# Substitutions in a minibinder designed against an actinomycete N-acetyltransferase domain

The target was an N-acetyltransferase domain-containing protein from Actinomycetes, and the sequence used may represent a single domain of it. The site was a largely helical surface with adjoining loops, where hydrophobic side chains lay beside charged ones.

Target sequence: MSTTPQLAEITSANLEAAFAVRVRSDQEHLVESVEKSLAEAYVHPGVAWPRLVLDGDRAVGFLMAFLDIDWKGDGSGTDLRSGLWRLNIAADAQGRGYGRFAVESVAAEIRRRGGDRLFVTWHPGPDGPEPFYLGLGFRTTGETSGGQTVGVLELTG

Starting design, an 87-residue minibinder: DLLDLFDEWFGDDDLDDEEKFFVKILKALLKRFFAKTSEDPEELAAAASSPEELIAAIQKEFEKNGFPAFLVEFVFYFGDYFFSKRR

Predicted starting complex, target first:
Amino acid sequence: MSTTPQLAEITSANLEAAFAVRVRSDQEHLVESVEKSLAEAYVHPGVAWPRLVLDGDRAVGFLMAFLDIDWKGDGSGTDLRSGLWRLNIAADAQGRGYGRFAVESVAAEIRRRGGDRLFVTWHPGPDGPEPFYLGLGFRTTGETSGGQTVGVLELTG
Amino acid sequence: DLLDLFDEWFGDDDLDDEEKFFVKILKALLKRFFAKTSEDPEELAAAASSPEELIAAIQKEFEKNGFPAFLVEFVFYFGDYFFSKRR
């Protein structure tokens, strides 16, 4: 039974619980594992924002946001984007609103930092997460990135 | 044997919090890699006579097997951090 999920920073004390967050085996091709994501975060310390999703003492999910990346890669600062880089919900915790909580939590953090948009990319196709993101109010931008659909959620108001 | 050697050289008693964090991630990555491959982890252990050589051998093995660049960089970053502190 879920009451009020929370985000937690990932530390040595809870790292093993984070590793235990595994999506269903048929979903493993859709998202990087937690340990690979944390290795990636370690080498991008100013950009990656990894968090554990807890319900009480139970680790039910993992997220990693990216913050203020230079989307053009030209240093101009004219297209800085923040968004959701990774979202892993434990196989036995799916369908209980934790994904929505994760997206809303990233949105809140982006707002706190003065941002007005939350970007995400997702695998296209009928087995992918598109209905989940559209159901949360994302729209597609018409862009693709690495073969994935680019979506955006407006955070104004 | 590889993980035993790793624990001997990078054991918890001498590690700061960042090193403990890195070591746990690296061990998890090694376990997954060797669980999915026919490559022998003991060849990797045998190639190293020192902690520095073990880290370098892990980097080379990841490059050889086409791992994403950020994983190779992860291993390099730890080596640079760990060994420069111990000069």
């Amino acid at each position: 039974m879920s009451t009020t999920p929370q985000l937690a920073e990932i530390t040595s004390a809870n790292l093993e619980a984070a590793f235990a967050v595994r999506v269903r085996s048929d979903q493993e091709h859709l998202v990087e594992s937690v340990e690979k994501s944390l290795a990636e975060a370690y080498v991008h310390p100013g950009v990656a924002w990894p968090r554990l999703v807890l319900d009480g003492d139970r680790a039910v999910g993992f997220l990693m946001a990216f913050l203020d990346i230079d989307w053009k890669g030209d240093g101009s600062g004219t297209d800085l984007r923040s968004g959701l880089w990774r979202l892993n919900i434990a196989a036995d915790a799916q369908g209980r609103g934790y994904g929505r909580f994760a997206v809303e939590s990233v949105a809140a953090e982006i707002r706190r930092r003065g941002g007005d948009r939350l970007f995400v990319t997702w695998h296209p196709g009928p087995d992918g997460p598109e209905p989940f993101y559209l159901g949360l109010g994302f729209r597609t931008t018409g862009e693709t990135s690495g073969g994935q659909t680019v979506g955006v959620l407006e955070l104004t108001g | 044997d590889l993980l035993d050697l790793f624990d001997e050289w990078f054991g918890d008693d001498d590690l700061d919090d960042e090193e403990k964090f890195f070591v746990k991630i690296l061990k998890a990555l090694l376990k997954r890699f060797f669980a999915k491959t026919s490559e022998d982890p003991e060849e990797l252990a045998a190639a190293a006579s020192s902690p520095e050589e073990l880290i370098a051998a892990i980097q080379k093995e990841f490059e050889k097997n086409g791992f994403p660049a950020f994983l190779v960089e992860f291993v390099f970053y730890f080596g640079d951090y760990f060994f420069s502190k111990r000069r």

All structures and effects on binding described here were estimates from structure prediction, and none was measured.

The starting design met the target through helices 2 and 5. On helix 2, binder F21 and K24 lay against the target stretch from I10 to F19, I25 touched target F19, L38 and A39, and binder E18 and F22 met target Y42. Binder A28, L29 and R32 gathered around target E35. On helix 5, binder F70, L71, E73 and F74 covered the target helix running from K36 to V43. Each round made one substitution in the best design so far, initially the starting design, and was ranked against it.

Round 1. Changing E to W at position 73 gave a variant predicted to bind probably more loosely than the starting design. Binder E73, on helix 5, had rested against target V43, whereas the tryptophan variant could not be placed on the target with confidence. A hydrophobic ring might seem a natural partner for valine, but it may have been too bulky for the space available. E73 was retained.

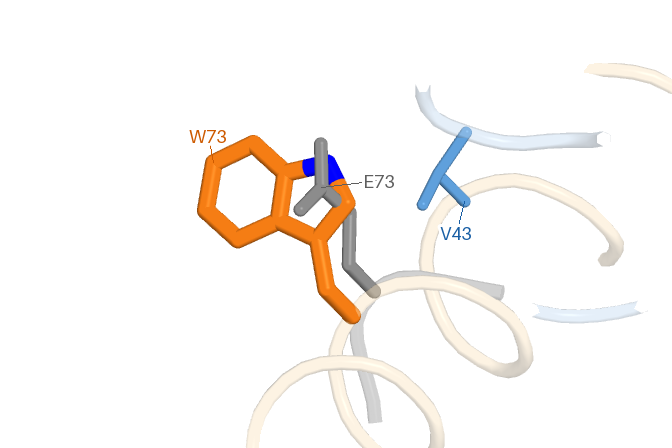
E to W at binder position 73 beside target V43, with the variant laid onto the earlier design's pose and the old side chain in gray, the new one in orange and the target's residues in blue. Throughout, dashed lines are the polar contacts of just the one model drawn; a bond that most other predictions lack is treated as absent in the text.

Round 2. Substituting A to F at position 28 left the binder's predicted hold on the target looser. The alanine, on helix 2, had sat against target F19 and E35, and with phenylalanine no reliable arrangement of the complex emerged. Although the ring could in principle pair with target F19, a rigid, wholly nonpolar group was perhaps a poor neighbor for the charge on target E35. The substitution was dropped.

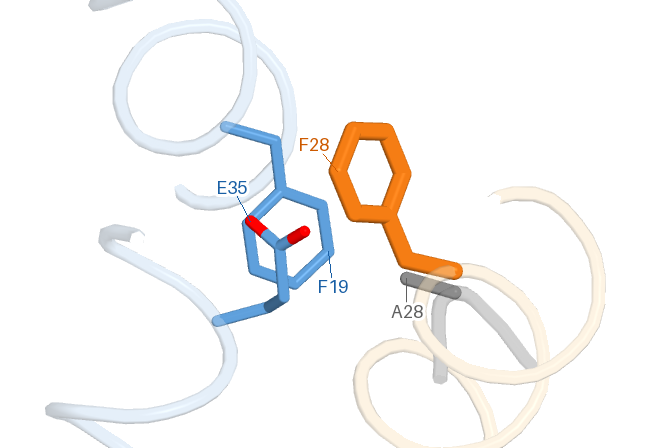
A to F at binder position 28, with target F19 and E35.

Round 3. This round examined V to A at position 75, which diminished computed binding. Binder V75, on helix 5, had no consistent contact with the target, yet the docking of the alanine variant was uncertain. The contacts did not explain this result. One possibility was that the valine supported the binder's own fold and so helped position its neighbor F74. V75 was kept.

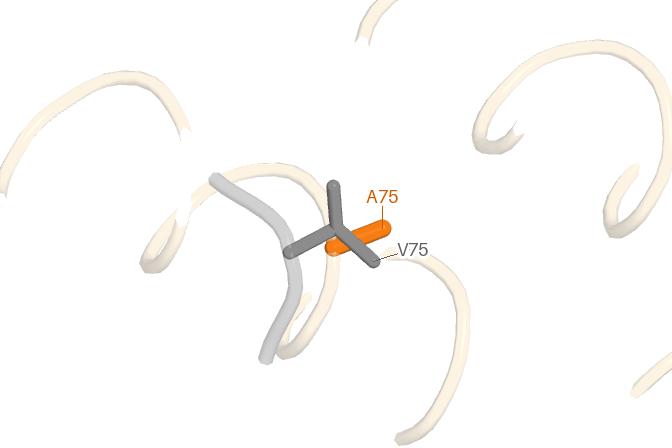
V to A at binder position 75, with no target residue near enough to be drawn.

Round 4. The variant with K to L at position 24 was probably indistinguishable from the best design so far in predicted binding. The helix 2 lysine had hydrogen-bonded to the backbone of target S12 and lain against target L15 and F19, while leucine kept only the L15 contact. The hydrogen bond may have contributed little, or a more hydrophobic contact with L15 may have offset its loss. K24 stayed.

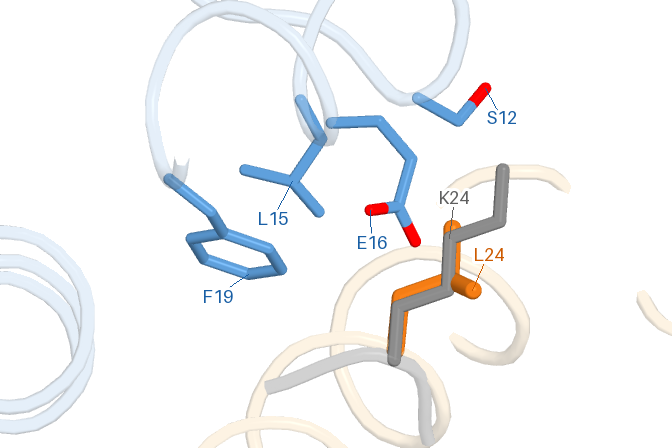
K to L at binder position 24, with target S12, L15, E16 and F19.

Round 5. Changing L to G at position 71 loosened the modelled hold on the target. Binder L71 had leaned on target K36, whose long hydrocarbon stem can accept a nonpolar partner, and the glycine variant had no dependable placement. Glycine removes the side chain and also tends to destabilize helices, so either lost packing or a less stable helix 5 could have been responsible. L71 was retained.

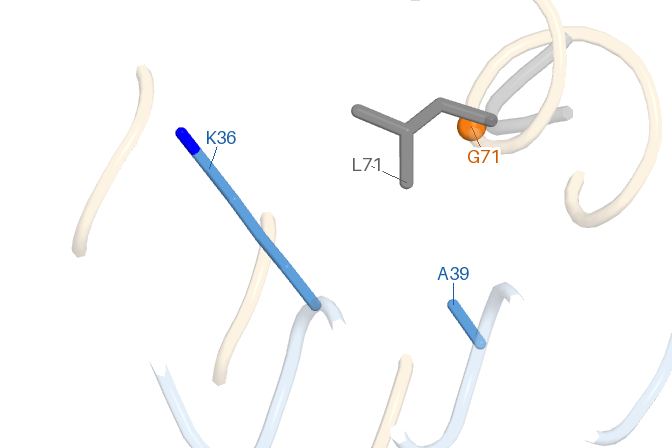
L to G at binder position 71, with target K36 and A39.

Round 6. Here R to K at position 32 was examined, and predicted binding was essentially unaffected. The helix 2 arginine had formed a salt bridge with target E35 and touched target S33, while lying close to the like charge of target R22. Lysine preserved the salt bridge, hydrogen-bonded to S33 and no longer sat close to R22. The two basic side chains appeared to serve about equally well, and R32 stayed.

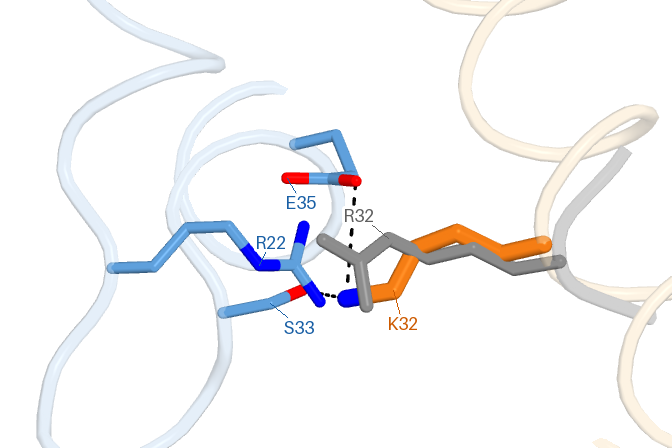
R to K at binder position 32, with target R22, S33 and E35.

Round 7. With F to M at position 74, predicted binding was probably looser than in the best design so far. Binder F74, on helix 5, had covered target A39 and Y42, whereas the methionine variant lacked a well-defined bound position. Because methionine is also hydrophobic, the result suggested that this patch preferred the broad, flat surface of a ring to a flexible chain. F74 was kept.

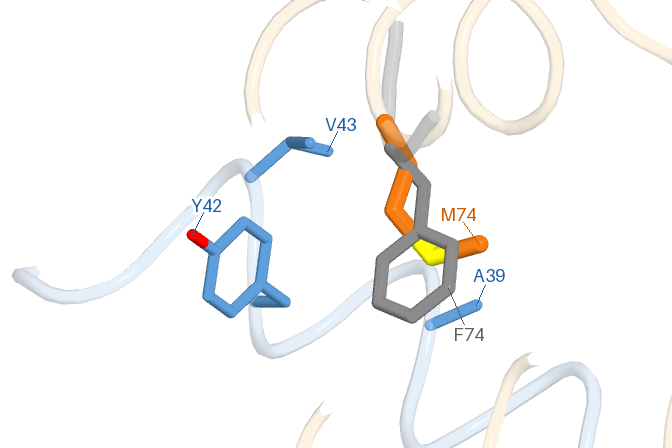
F to M at binder position 74, with target A39, Y42 and V43.

Round 8. Substituting E to W at position 18 left the computed hold on the target looser. Binder E18, on helix 2, had both touched target Y42 and hydrogen-bonded to it. With tryptophan the complex could not be modelled confidently, so there was no evidence of favorable stacking between the rings. The large indole may have fitted poorly where a flexible polar chain had been, and it was not carried forward.

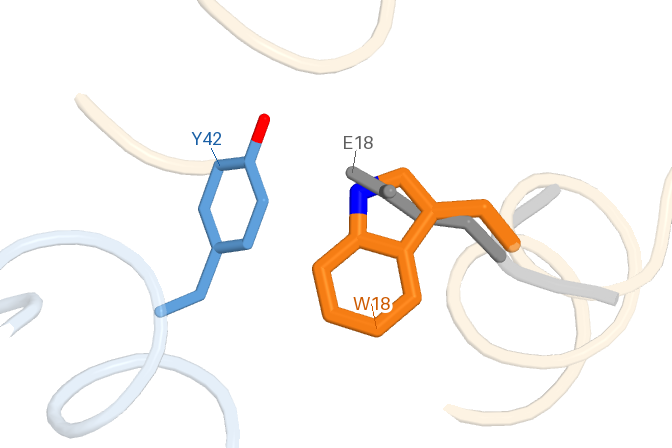
E to W at binder position 18, with target Y42.

Round 9. This round examined E to K at position 18, which left expected binding about the same. Like the glutamate, lysine lay against target Y42 and formed a hydrogen bond with it. A tyrosine hydroxyl can both donate and accept hydrogen bonds, which may explain why reversing the charge made so little difference. E18 remained in place.

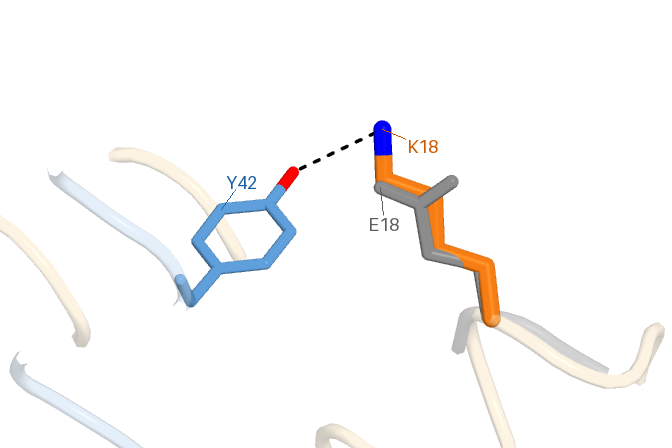
E to K at binder position 18, with target Y42.

Round 10. Changing F to W at position 70 produced a variant that was, by prediction, probably a looser binder than the best design so far. The helix 5 phenylalanine had rested on target E40, and the tryptophan variant found no convincing position on the target. Aromatic character alone seemed insufficient, and the larger ring system may have crowded the facing target helix. F70 was retained.

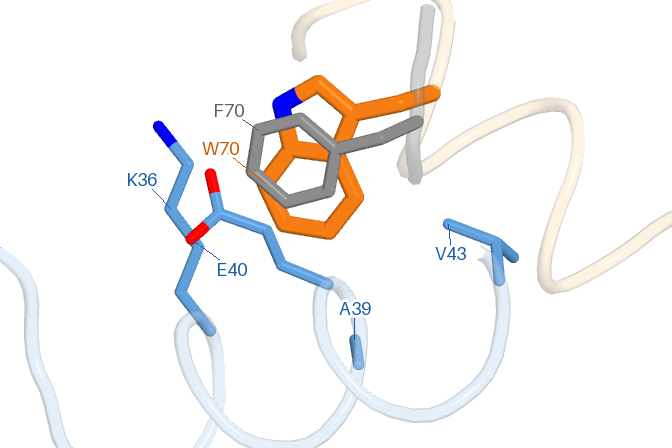
F to W at binder position 70, with target K36, A39, E40 and V43.

Round 11. Substituting E to I at position 18 weakened the binder's predicted hold. The glutamate's packing and hydrogen bond with target Y42 gave way to a complex of uncertain geometry. Since glutamate and lysine were both tolerated here and tryptophan and isoleucine were not, the position appeared to favor a flexible, polar side chain of either charge. The starting design remained the best design so far.

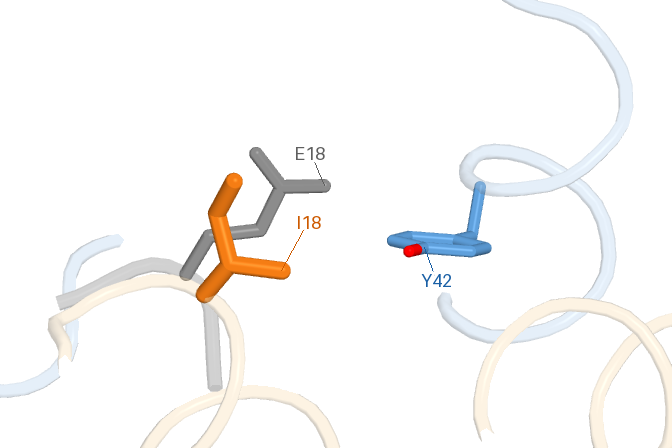
E to I at binder position 18, with target Y42.

Round 12. Here A to R at position 28 was examined, and it enhanced predicted binding. Arginine kept the alanine's contacts with target F19 and E35, and added a hydrogen bond to the F19 backbone and a salt bridge with E35. These gains presumably outweighed its closeness to the positive charge of target R22. Set against the phenylalanine of round 2, this suggested that a large side chain could fit if it was flexible and ended in a suitable polar group. Elsewhere, binder F70 gained contact with target K36, and binder E18 lost its hydrogen bond to target Y42, which was therefore apparently dispensable. R28 was carried forward.

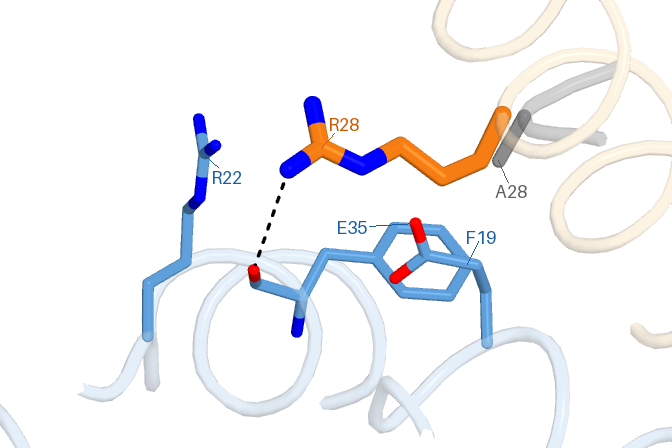
A to R at binder position 28, with target F19, R22 and E35.

Round 13. With K to G at position 20, modelled binding was probably looser than in the best design so far, which now contained R28. Lysine and glycine each only grazed target S12, so the contacts offered no explanation. Glycine may have made helix 2, which carried much of the interface, less stable. K20 was kept.

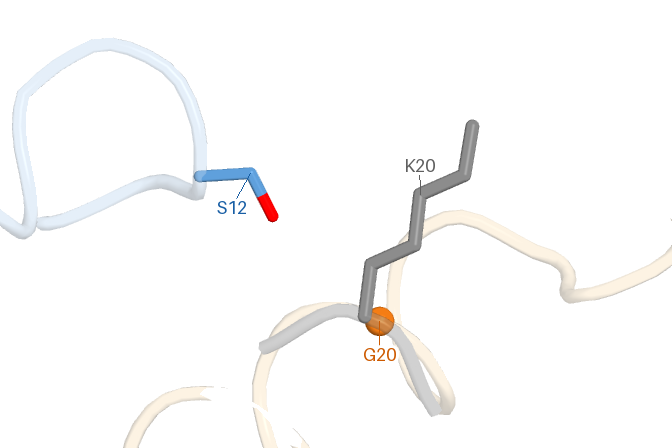
K to G at binder position 20, with target S12.

Round 14. Changing F to L at position 22 left the predicted hold on the target tighter. Both side chains reached from helix 2 to lie against target Y42, and the only other difference was that binder I25 lost contact with target F19. The contacts did not account for the gain, although the smaller leucine may have let the helix settle more comfortably against the tyrosine. L22 was carried forward with R28.

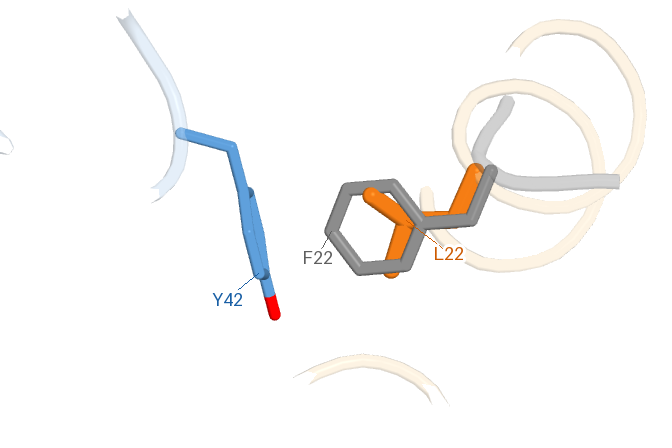
F to L at binder position 22, with target Y42.

Round 15. This round examined R to E at position 32, and computed binding was largely unaffected. Glutamate removed the like-charge pairing with target R22, but replaced the salt bridge to target E35 with a close approach of two negative charges. The binder's own K36 also came near the target's K36. These effects may have roughly cancelled, particularly with binder R28 available to pair with target E35. R32 stayed.

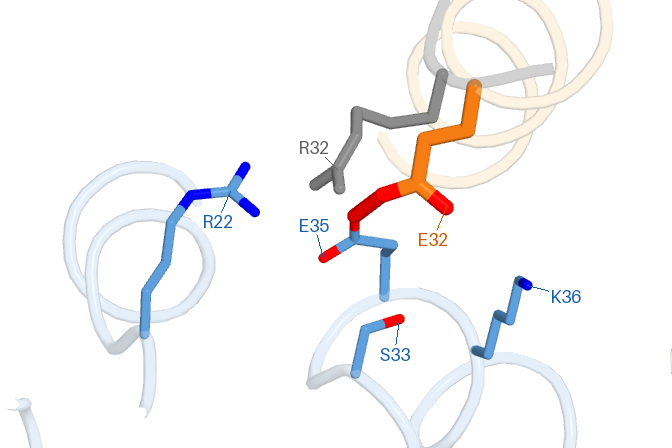
R to E at binder position 32, with target R22, S33, E35 and K36.

Round 16. The variant with D to Q at position 17 was predicted to be probably looser than the best design so far. The helix 2 aspartate had only brushed target S12, whereas glutamine formed a hydrogen bond with it. The contacts thus did not explain the outcome. An exposed hydrogen bond often gains little over one made to water, and the aspartate may have helped stabilize the beginning of the helix. D17 was retained.

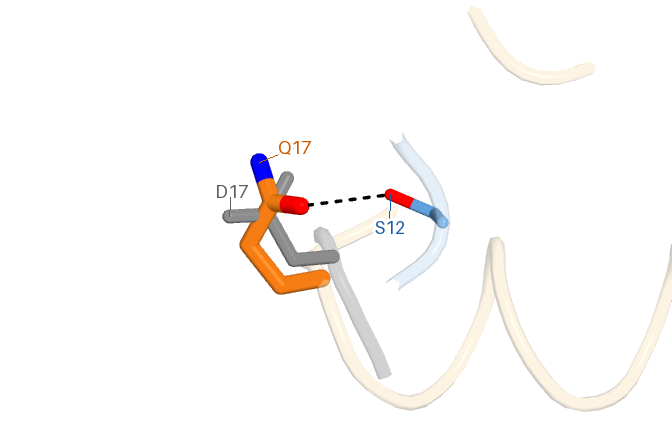
D to Q at binder position 17, with target S12.

Round 17. Substituting F to E at position 67 tightened the binder's predicted hold. The phenylalanine, in a binder loop, had made no lasting contact with the target, whereas glutamate formed a salt bridge with target K36. The likely benefit was a charged partner for the tip of a lysine already flanked by nonpolar binder side chains. E67 was carried forward.

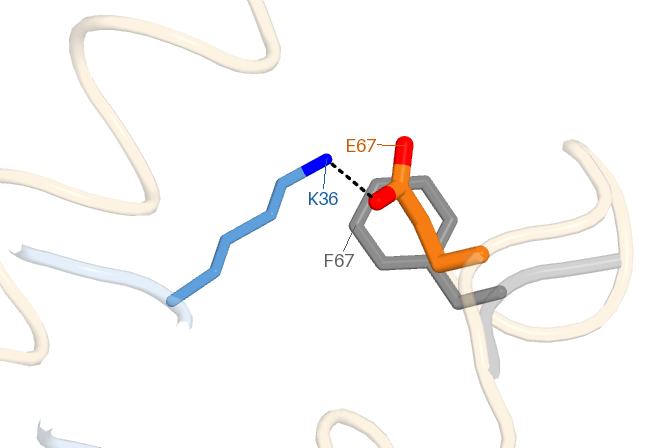
F to E at binder position 67, with target K36.

The best design overall combined A to R at position 28, F to L at position 22 and F to E at position 67. It ranked far above the starting design in predicted binding, and its interface was modelled with confidence.

Final design: DLLDLFDEWFGDDDLDDEEKFLVKILKRLLKRFFAKTSEDPEELAAAASSPEELIAAIQKEFEKNGEPAFLVEFVFYFGDYFFSKRR

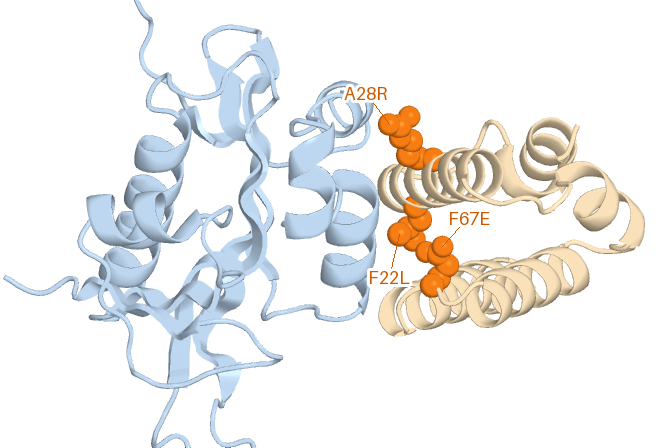
The whole final complex, with the target in pale blue, the binder in pale orange and the side chains that differ from the start as orange spheres.

The predictions favored a binder that covered the target's hydrophobic patches and supplied opposite charges to target E35 and K36. On helix 2, this meant arginine at position 28, reaching both target F19 and E35, and leucine in preference to phenylalanine at position 22, against target Y42. Binder F21 covered target I10, T11, S12 and L15, and binder L29 met target E35 and K36, although neither position was varied. In the loop, an acidic residue at position 67 complemented target K36.

On helix 5, the predictions favored phenylalanine at position 70 against target E32, K36 and E40, leucine at 71 against target K36, glutamate at 73 beside target V43, and phenylalanine at 74 over target A39 and Y42. Binder Y77, which was not varied, also met target Y42 and V43 in the final complex. Other binder positions were more permissive: 18 accepted glutamate or lysine, 24 accepted lysine or leucine, and 32 accepted either charge.

The predictions disfavored tryptophan at binder positions 18, 70 and 73, isoleucine at 18, phenylalanine at 28, methionine at 74, and glycine at the helical positions 20 and 71. They also favored keeping binder D17 and V75, which had little or no contact with the target and may instead have supported the helices that formed the interface.